# Mutating a nanobody against pyridoxamine 5'-phosphate oxidase

Target, bacterial pyridoxamine 5'-phosphate oxidase: MAKLTDAIKDLILNPVKEGAWTAQLGWIATVREDGAPNIGPKRSCRIYDDATLIWNENTAGEIMKDIERGSKVAIAFANWDKLDGYRFVGTAEVHKEGKYYDEAVEWAKGKMGAPKAAIVFHIEEVYTLKSGPNAGKRID

Starting nanobody binder, numbered sequentially along its chain: QVQLVETGGGLVQPGGSLRLSCTASGFTFSHYLVTWYRQAPGKQRELVAVIQVNVDYTNYTDSVRGRFTISRDNTKNMVYLQMNSLKPEDTAVYYCNVWDSNSWGQGTQVTVSS

Computed backbone of the complex, before any changes:
């Protein structure tokens, strides 16, 4: 079972010494019905627990539709200044009620509008994107 | 709206200790990255310590590692910054915040001088 390490949490959470705190932007990739790739950023993509990422769906657009059809999902976080990043592969599910949805509603308070759904992503594979000889290798 | 209040600042001698408290209304700390920042006169606000309890994550800027401890009291929805072995360069206004919030409190002044 793939789990988030402290190093991965540091990259995603992006603690910086100076300036305003800025979380790493998560990029979500799915497969369309015709087999072509689809990709988009999700500002709310974040750590739910050691094996799970979550994001808010406010528009319920094409990424969500691909997931509802059963698309496999990849998620990447990358930091240009550190030349470092991670790619995750796994499955996702849509929640319009229940504990995950309630979490998404709570998270949105004071930040953005109420979500139409929460998407829960289960981490199955982890790849390093750190520049160097191991770039792109599986590390779980 | 998220409202954040910092308390516990004061004047202390070098080598002394203070414990700062951060309280919030409108949300529960456990699923948020909570940060302590500080700002000395004429400097940018800088990160001091972070905690996200639900993923067992803490981190510190290098200059305070080993001296400061960030923690949370689940029963009181409070986050603390225990500051030990204080130095004059720790003098600043200290702020707590939650990730992605545009709301800042007034902060609490910490002054370390002999």
């Amino acid at each position: 079972m793939a789990k988030l390490t402290d190093a991965i949490k540091d990259l995603i959470l992006n603690p910086v010494k100076e300036g305003a705190w800025t979380a790493q932007l998560g990029w979500i990739a799915t497969v369309r019905e015709d087999g072509a790739p689809n990709i988009g950023p999700k500002r709310s993509c974040r750590i739910y627990d050691d094996a799970t990422l979550i994001w808010n769906e406010n528009t319920a657009g094409e990424i969500m539709k691909d997931i509802e059809r059963g698309s496999k999902v990849a998620i990447a976080f990358a930091n240009w200044d550190k030349l470092d990043g991670y790619r995750f592969v796994g499955t996702a599910e849509v929640h319009k009620e229940g504990k995950y949805y309630d979490e998404a509603v709570e998270w949105a308070k004071g930040k953005m509008g109420a979500p139409k759904a929460a998407i829960v992503f289960h981490i199955e594979e982890v790849y390093t994107l750190k520049s160097g000889p191991n770039a792109g290798k599986r590390i779980d | 709206q998220v409202q954040l209040v910092e308390t516990g600042g004061g004047l202390v001698q070098p080598g002394g200790s203070l414990r700062l408290s951060c309280t919030a209304s409108g949300f529960t700390f456990s699923h948020y990255l909570v940060t302590w920042y500080r700002q000395a006169p004429g400097k940018q606000r800088e990160l001091v310590a972070v905690i996200q309890v639900n993923v067992d994550y803490t981190n510190y800027t290098d200059s305070v590692r080993g001296r400061f401890t960030i923690s949370r009291d689940n029963t009181k929805n409070m986050v603390y910054l225990q500051m030990n072995s204080l130095k004059p360069e720790d003098t600043a206004v200290y702020y707590c915040n939650v990730w992605d919030s545009n709301s800042w409190g007034q902060g609490t002044q910490v002054t370390v001088s002999s």

Every structure and outcome here is a computed prediction, unconfirmed by experiment.

## Step 1: Tyrosine in place of Leu33, phenylalanine in place of Val50, lysine in place of Tyr57

Are these binder mutations a good idea or a bad idea for binding?

Prediction: Bad idea; computed binding drops. Position 33 lies in CDR1, the first binding loop, and 50 and 57 lie in CDR2. Neither version is placed reliably on the target, so contacts cannot explain the result. The starting design remains the parent sequence, the best so far and the base for the next step.

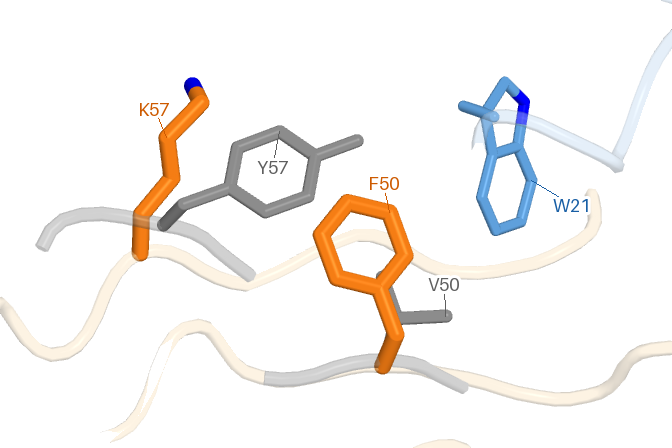
Lysine in place of Tyr57 and phenylalanine in place of Val50 near target Trp21, with the old binder overlaid on the new pose (old side chains gray, new orange, target blue). Each close-up shows one of several predicted models, with close polar atoms joined by dashes; only those that persist from model to model count as bonds in the text.

## Step 2: Phenylalanine in place of both Leu33 and Asn54, glycine in place of Asp100

Is this variant a stronger or weaker binder than the parent sequence?

Prediction: Weaker. CDR1 and CDR2 each gain an aromatic ring and CDR3 loses a negative charge, but no dependable pose shows which matters.

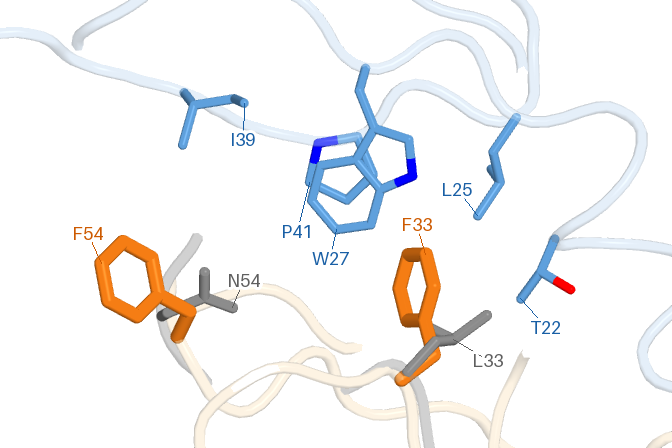
Phenylalanine in place of Leu33 and Asn54 near target Thr22, Leu25 and Trp27, with the old binder overlaid on the new pose.

## Step 3: Tryptophan in place of Tyr32, threonine in place of Tyr57

Could this pair cost the binder some of its grip?

Prediction: Yes, the modelled grip loosens. A larger ring in CDR1 and a smaller side chain in CDR2 leave the binder's placement uncertain, and the cause with it.

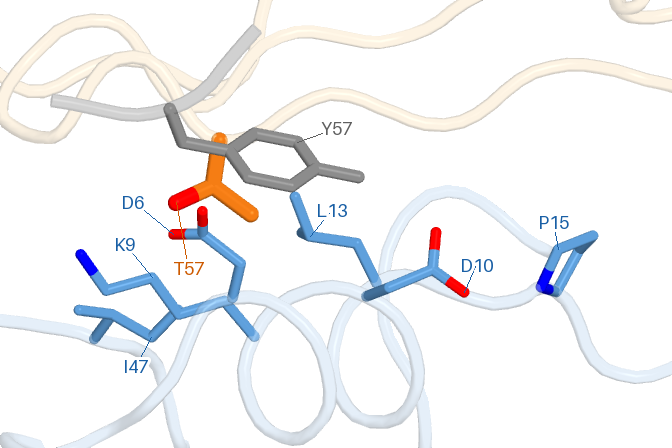
Threonine in place of Tyr57, with target Lys9, Asp10 and Leu13.

## Step 4: Serine in place of Gly26, tryptophan in place of Phe27, glutamine in place of Tyr57

Good idea or bad idea for binding?

Prediction: Bad idea; expected affinity falls. CDR1 gains bulk while CDR2 trades a ring for a flexible amide, again without trustworthy contacts to interpret.

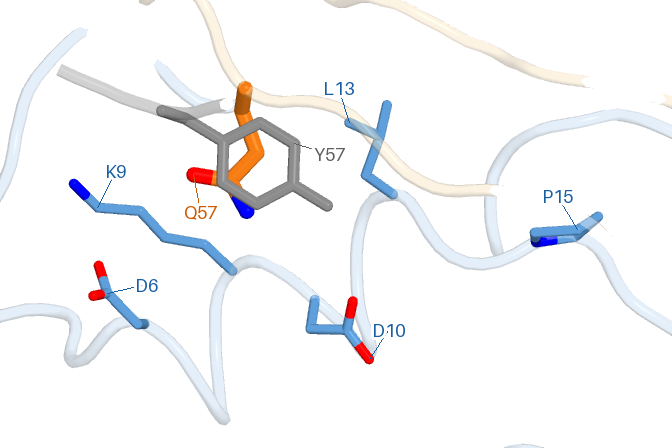
Glutamine in place of Tyr57, with target Asp6, Lys9, Asp10 and Leu13.

## Step 5: Phenylalanine in place of Leu33, serine in place of Asp56

Does this pair make a stronger or weaker binder?

Prediction: Weaker. Adding a ring to CDR1 and removing a charge from CDR2 still yields no settled pose. The parent sequence remains the starting design.

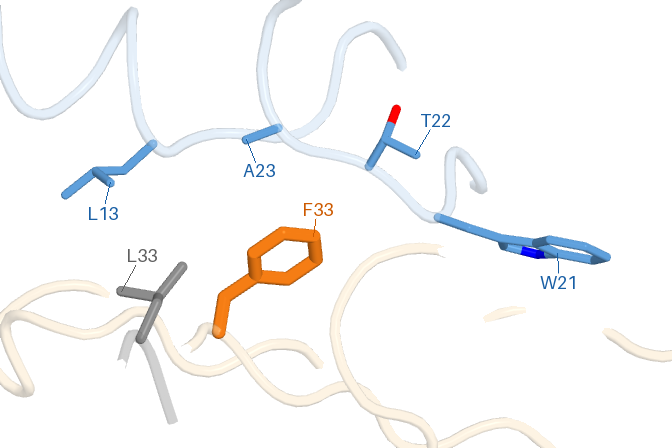
Phenylalanine in place of Leu33, with target Leu13, Trp21 and Thr22.

## Step 6: Methionine in place of Tyr32, isoleucine in place of Val55, glycine in place of Asp56

Could these mutations loosen the binder's hold?

Prediction: No, the modelled hold tightens, and a credible pose appears. In CDR1, Met32 rests against target Glu106 and Trp107, both helical residues. In CDR2, Ile55 lies against target Lys9, Ile47 and Asp49, and its backbone hydrogen-bonds to that lysine.

Isoleucine may bury more nonpolar surface than valine, while Gly56, which makes no lasting contact, may help by removing a negative charge near target Asp49. No mutation can be credited alone, and all three enter the parent sequence.

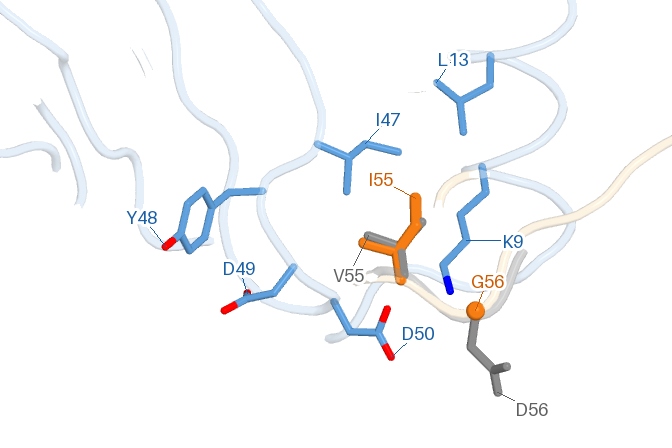
Isoleucine in place of Val55 and glycine in place of Asp56, with target Lys9, Ile47 and Asp49.

## Step 7: Glutamate in place of Phe27, isoleucine in place of Asp100, valine in place of Ser101

Is this trio a good idea or a bad idea?

Prediction: Bad idea; computed binding drops. In CDR3, Asp100 forms a salt bridge with target Arg43. Isoleucine touches that arginine and target Lys111 but cannot pair with either charge. Position 101 only grazes the target before and after.

In CDR1, Glu27 gives up the ring's contact with target Lys109, and binder Val2, Thr28 and Ser30 also lose contacts. Either loop could account for the decline.

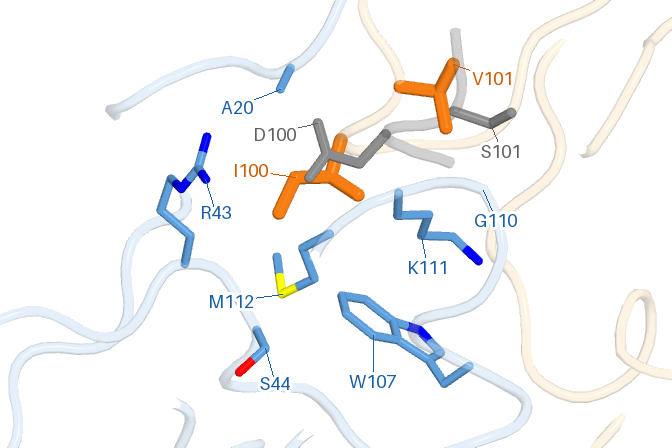
Isoleucine in place of Asp100 and valine in place of Ser101, with target Arg43, Trp107 and Lys111.

## Step 8: Isoleucine in place of Asn54, histidine in place of Tyr57

Is this CDR2 variant stronger or weaker than the parent sequence?

Prediction: Much weaker, with no reliable pose left. In the parent sequence, Asn54 hydrogen-bonds to the backbone of target Tyr48, which an isoleucine side chain cannot do. Tyr57 lies against target Lys9, Asp10 and Leu13 and hydrogen-bonds to the aspartate. Both sites change, so this step alone cannot separate their effects.

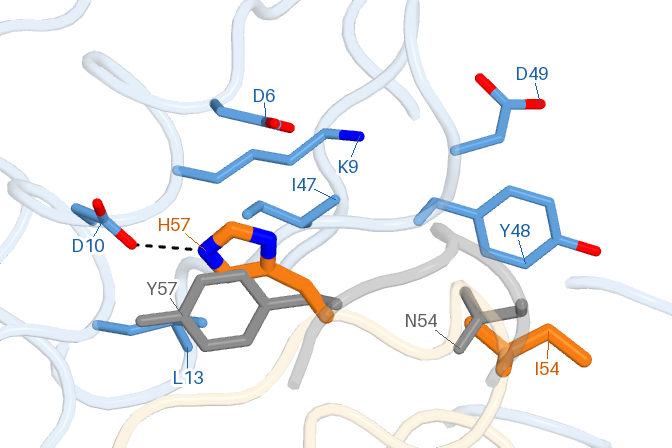
Histidine in place of Tyr57 and isoleucine in place of Asn54, with target Asp10, Leu13 and Tyr48.

## Step 9: Isoleucine in place of Leu33, histidine in place of Tyr57

Could this pair cost the binder some grip?

Prediction: No, the modelled grip tightens greatly. Leu33 only brushes target Leu13 and Trp21, whereas Ile33 settles against target Leu13 and Trp107, suggesting that its branching suits this hydrophobic patch. His57 keeps the hydrogen bond to target Asp10 and lies against target Asp6, Lys9 and Leu13.

The binder also shifts. Its His31, Met32 and Val50 gain contacts with target Glu106, Lys111 and Leu13 respectively, while its Val2 and Phe27 leave target Lys109 and its Thr28 loses a backbone hydrogen bond. Both mutations join the parent sequence. Since histidine is acceptable here, Ile54 becomes the likelier culprit in step 8.

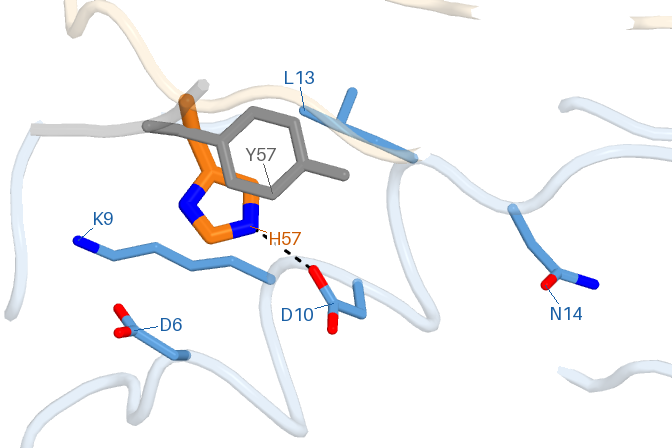
Histidine in place of Tyr57, with target Asp6, Lys9, Asp10 and Leu13.

## Step 10: Tyrosine in place of His57, lysine in place of Asp100

Good idea or bad idea for binding?

Prediction: Bad idea; expected affinity falls sharply. Asp100 pairs with target Arg43, hydrogen-bonds to target Trp107 and touches target Met112. Lysine trades these for a hydrogen bond to the backbone of target Gln24, and the arginine probably repels its positive charge.

Tyr57 still bonds to target Asp10, but the pose shifts, several contacts revert to their pattern before step 9, and Ile33 loses target Trp107. Both mutations may contribute, and neither is kept.

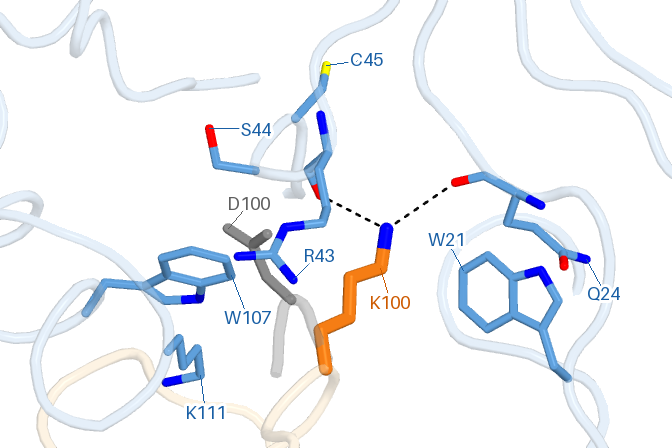
Lysine in place of Asp100, with target Gln24, Arg43 and Trp107.

## Step 11: Isoleucine in place of Phe27, proline in place of His31

Is this CDR1 variant a stronger or weaker binder?

Prediction: Weaker. Proline stays against target Glu103 and Glu106 but cannot donate histidine's hydrogen bond to Glu103, and binder Asn54 loses its bond to the same glutamate. Ile27 meets target Lys109 more fully than Phe27 does, and binder Thr28 gains bonds to target Glu106, apparently without making up the loss.

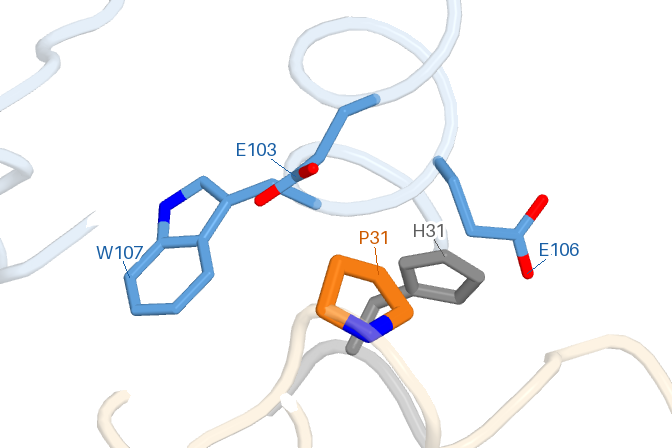
Proline in place of His31, with target Glu103, Glu106 and Trp107.

## Step 12: Glycine in place of Met32, leucine in place of Gln52, tyrosine in place of His57

Could these mutations weaken the binder's hold?

Prediction: Yes, the modelled hold loosens severely, and the pose becomes uncertain. Glycine removes the side chain that meets target Trp107 and Lys111. In CDR2, leucine cannot reproduce Gln52's hydrogen bond to the backbone of target Ile47, and tyrosine needs more room than His57 beside target Asp10. Any of these could matter.

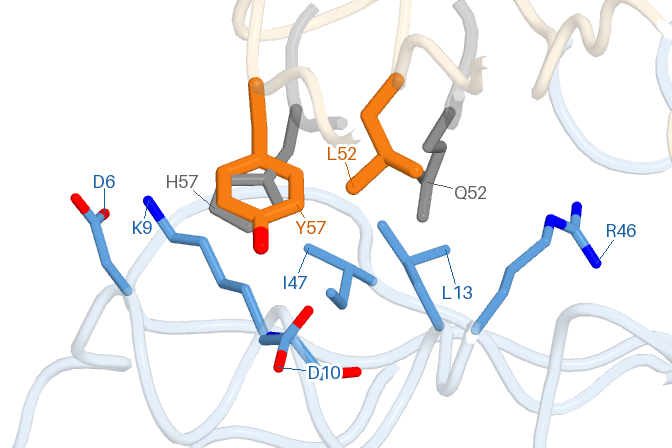
Tyrosine in place of His57 and leucine in place of Gln52, with target Asp10, Leu13 and Ile47.

## Step 13: Glycine in place of Met32, asparagine in place of Ser101

Is this pair a good idea or a bad idea?

Prediction: Good idea; computed affinity rises. Gly32 only skims target Trp107, and Asn101 touches target Lys111 much as serine does, so the mutated residues' own contacts explain little.

Elsewhere, binder Phe27 settles onto target Trp107 and Lys111, methionine's former partners, and framework Tyr37 meets target Thr22. Removing methionine may make room for Phe27, although asparagine could also contribute. Binder Gln52 loses its packing against target Ile47, and binder Asn54 its bond to target Glu103. Both mutations enter the parent sequence, which points suspicion in step 12 toward Leu52 or Tyr57.

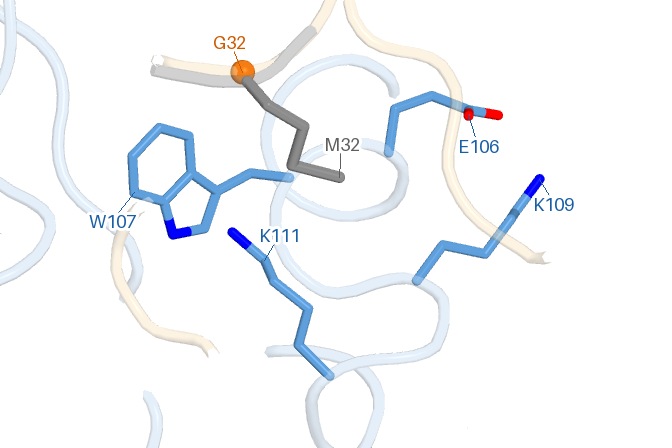
Glycine in place of Met32, with target Glu106, Trp107 and Lys111.

## Step 14: Arginine in place of Ile33, valine in place of Ile55

Is this variant stronger or weaker than the parent sequence?

Prediction: Far weaker, and it can no longer be placed with confidence. Arginine puts a long, charged side chain where Ile33 meets target Leu13 and Trp107, probably a poor match for that nonpolar surface. Valine also shortens the side chain that reaches target Ile47.

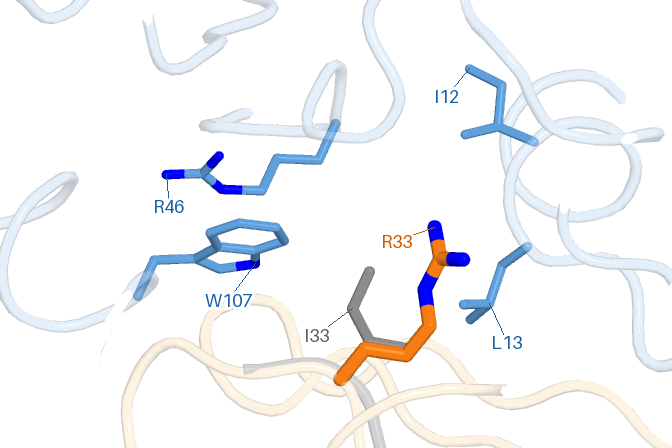
Arginine in place of Ile33, with target Leu13, Arg46 and Trp107.

## Step 15: Tyrosine in place of Phe27, leucine in place of Asp100

Could this pair cost the binder some grip?

Prediction: Yes, the modelled grip loosens a great deal. Leucine touches target Arg43, Trp107 and Lys111 but forfeits aspartate's salt bridge and hydrogen bond, suggesting that filling the space is not enough.

Tyr27 hydrogen-bonds to the backbone of target Trp107, but its packing moves from that tryptophan to target Lys109. Framework Val2 and Tyr37 lose contacts too, so the blame may be shared.

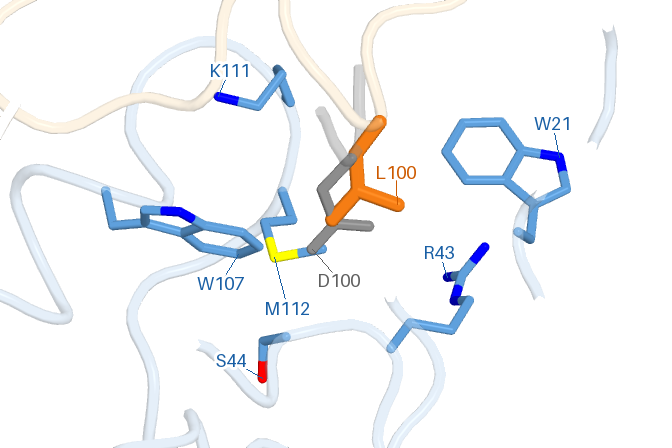
Leucine in place of Asp100, with target Arg43, Trp107 and Lys111.

## Step 16: Leucine in place of Ile33, serine in place of His57

Good idea or bad idea for binding?

Prediction: Bad idea; computed binding drops steeply, and no dependable pose remains. Leucine may fit target Leu13 and Trp107 less well than isoleucine, and serine is probably too short to cover histidine's contacts with target Asp6, Lys9, Asp10 and Leu13. Neither mutation is kept.

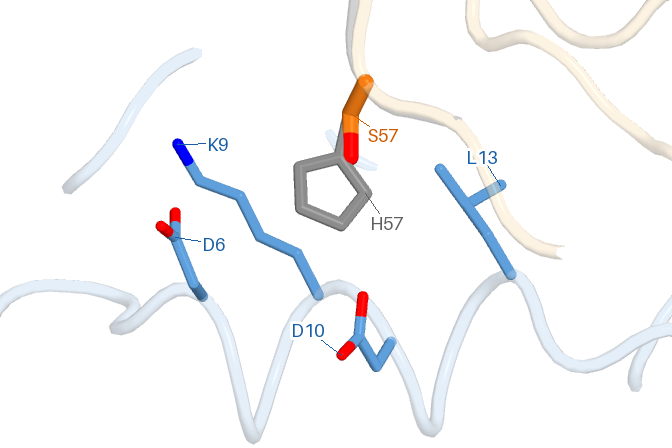
Serine in place of His57 near target Asp6, Lys9, Asp10 and Leu13, with the variant overlaid on the earlier pose.

## What this target wants from a binder

The best design comes from step 13 and is predicted to bind far better than the start. It carries Gly32, Ile33, Ile55, Gly56, His57 and Asn101.

Final sequence: QVQLVETGGGLVQPGGSLRLSCTASGFTFSHGIVTWYRQAPGKQRELVAVIQVNIGHTNYTDSVRGRFTISRDNTKNMVYLQMNSLKPEDTAVYYCNVWDNNSWGQGTQVTVSS

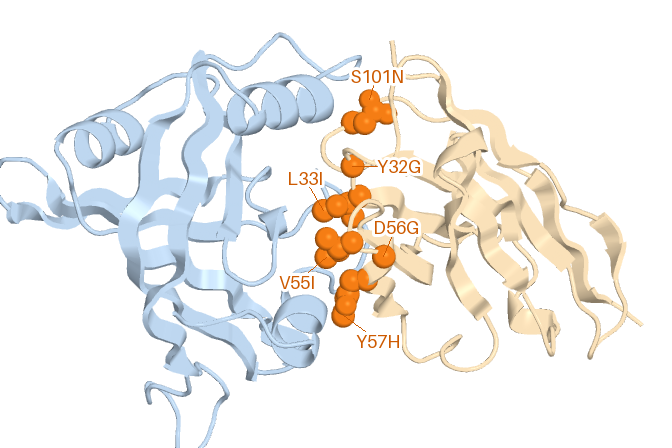
The final complex, with the target pale blue, the binder pale orange and side chains that differ from the start as orange spheres.

The predictions favor a hydrophobic center around target Leu13 and Trp107. Binder Ile33 and Trp99 touch both, Val50 meets the leucine, and Phe27 meets the tryptophan, perhaps given room by Gly32. Nearby, binder Ile55 covers target Ile47. Framework Val2, Tyr37 and Leu47 extend the interface, though they, like Trp99, are never mutated.

Around that center, the predictions favor matched polar partners: a carboxylate at binder position 100 for target Arg43, histidines at 57 and 31 for target Asp10 and Glu103, and glutamine at 52 for the backbone of target Ile47.

They disfavor arginine at 33, hydrophobic or positive residues at 100, serine or a return to tyrosine at 57, and side chains unable to hydrogen-bond at 31 and 52. Because every step combines mutations, each of these preferences remains an inference.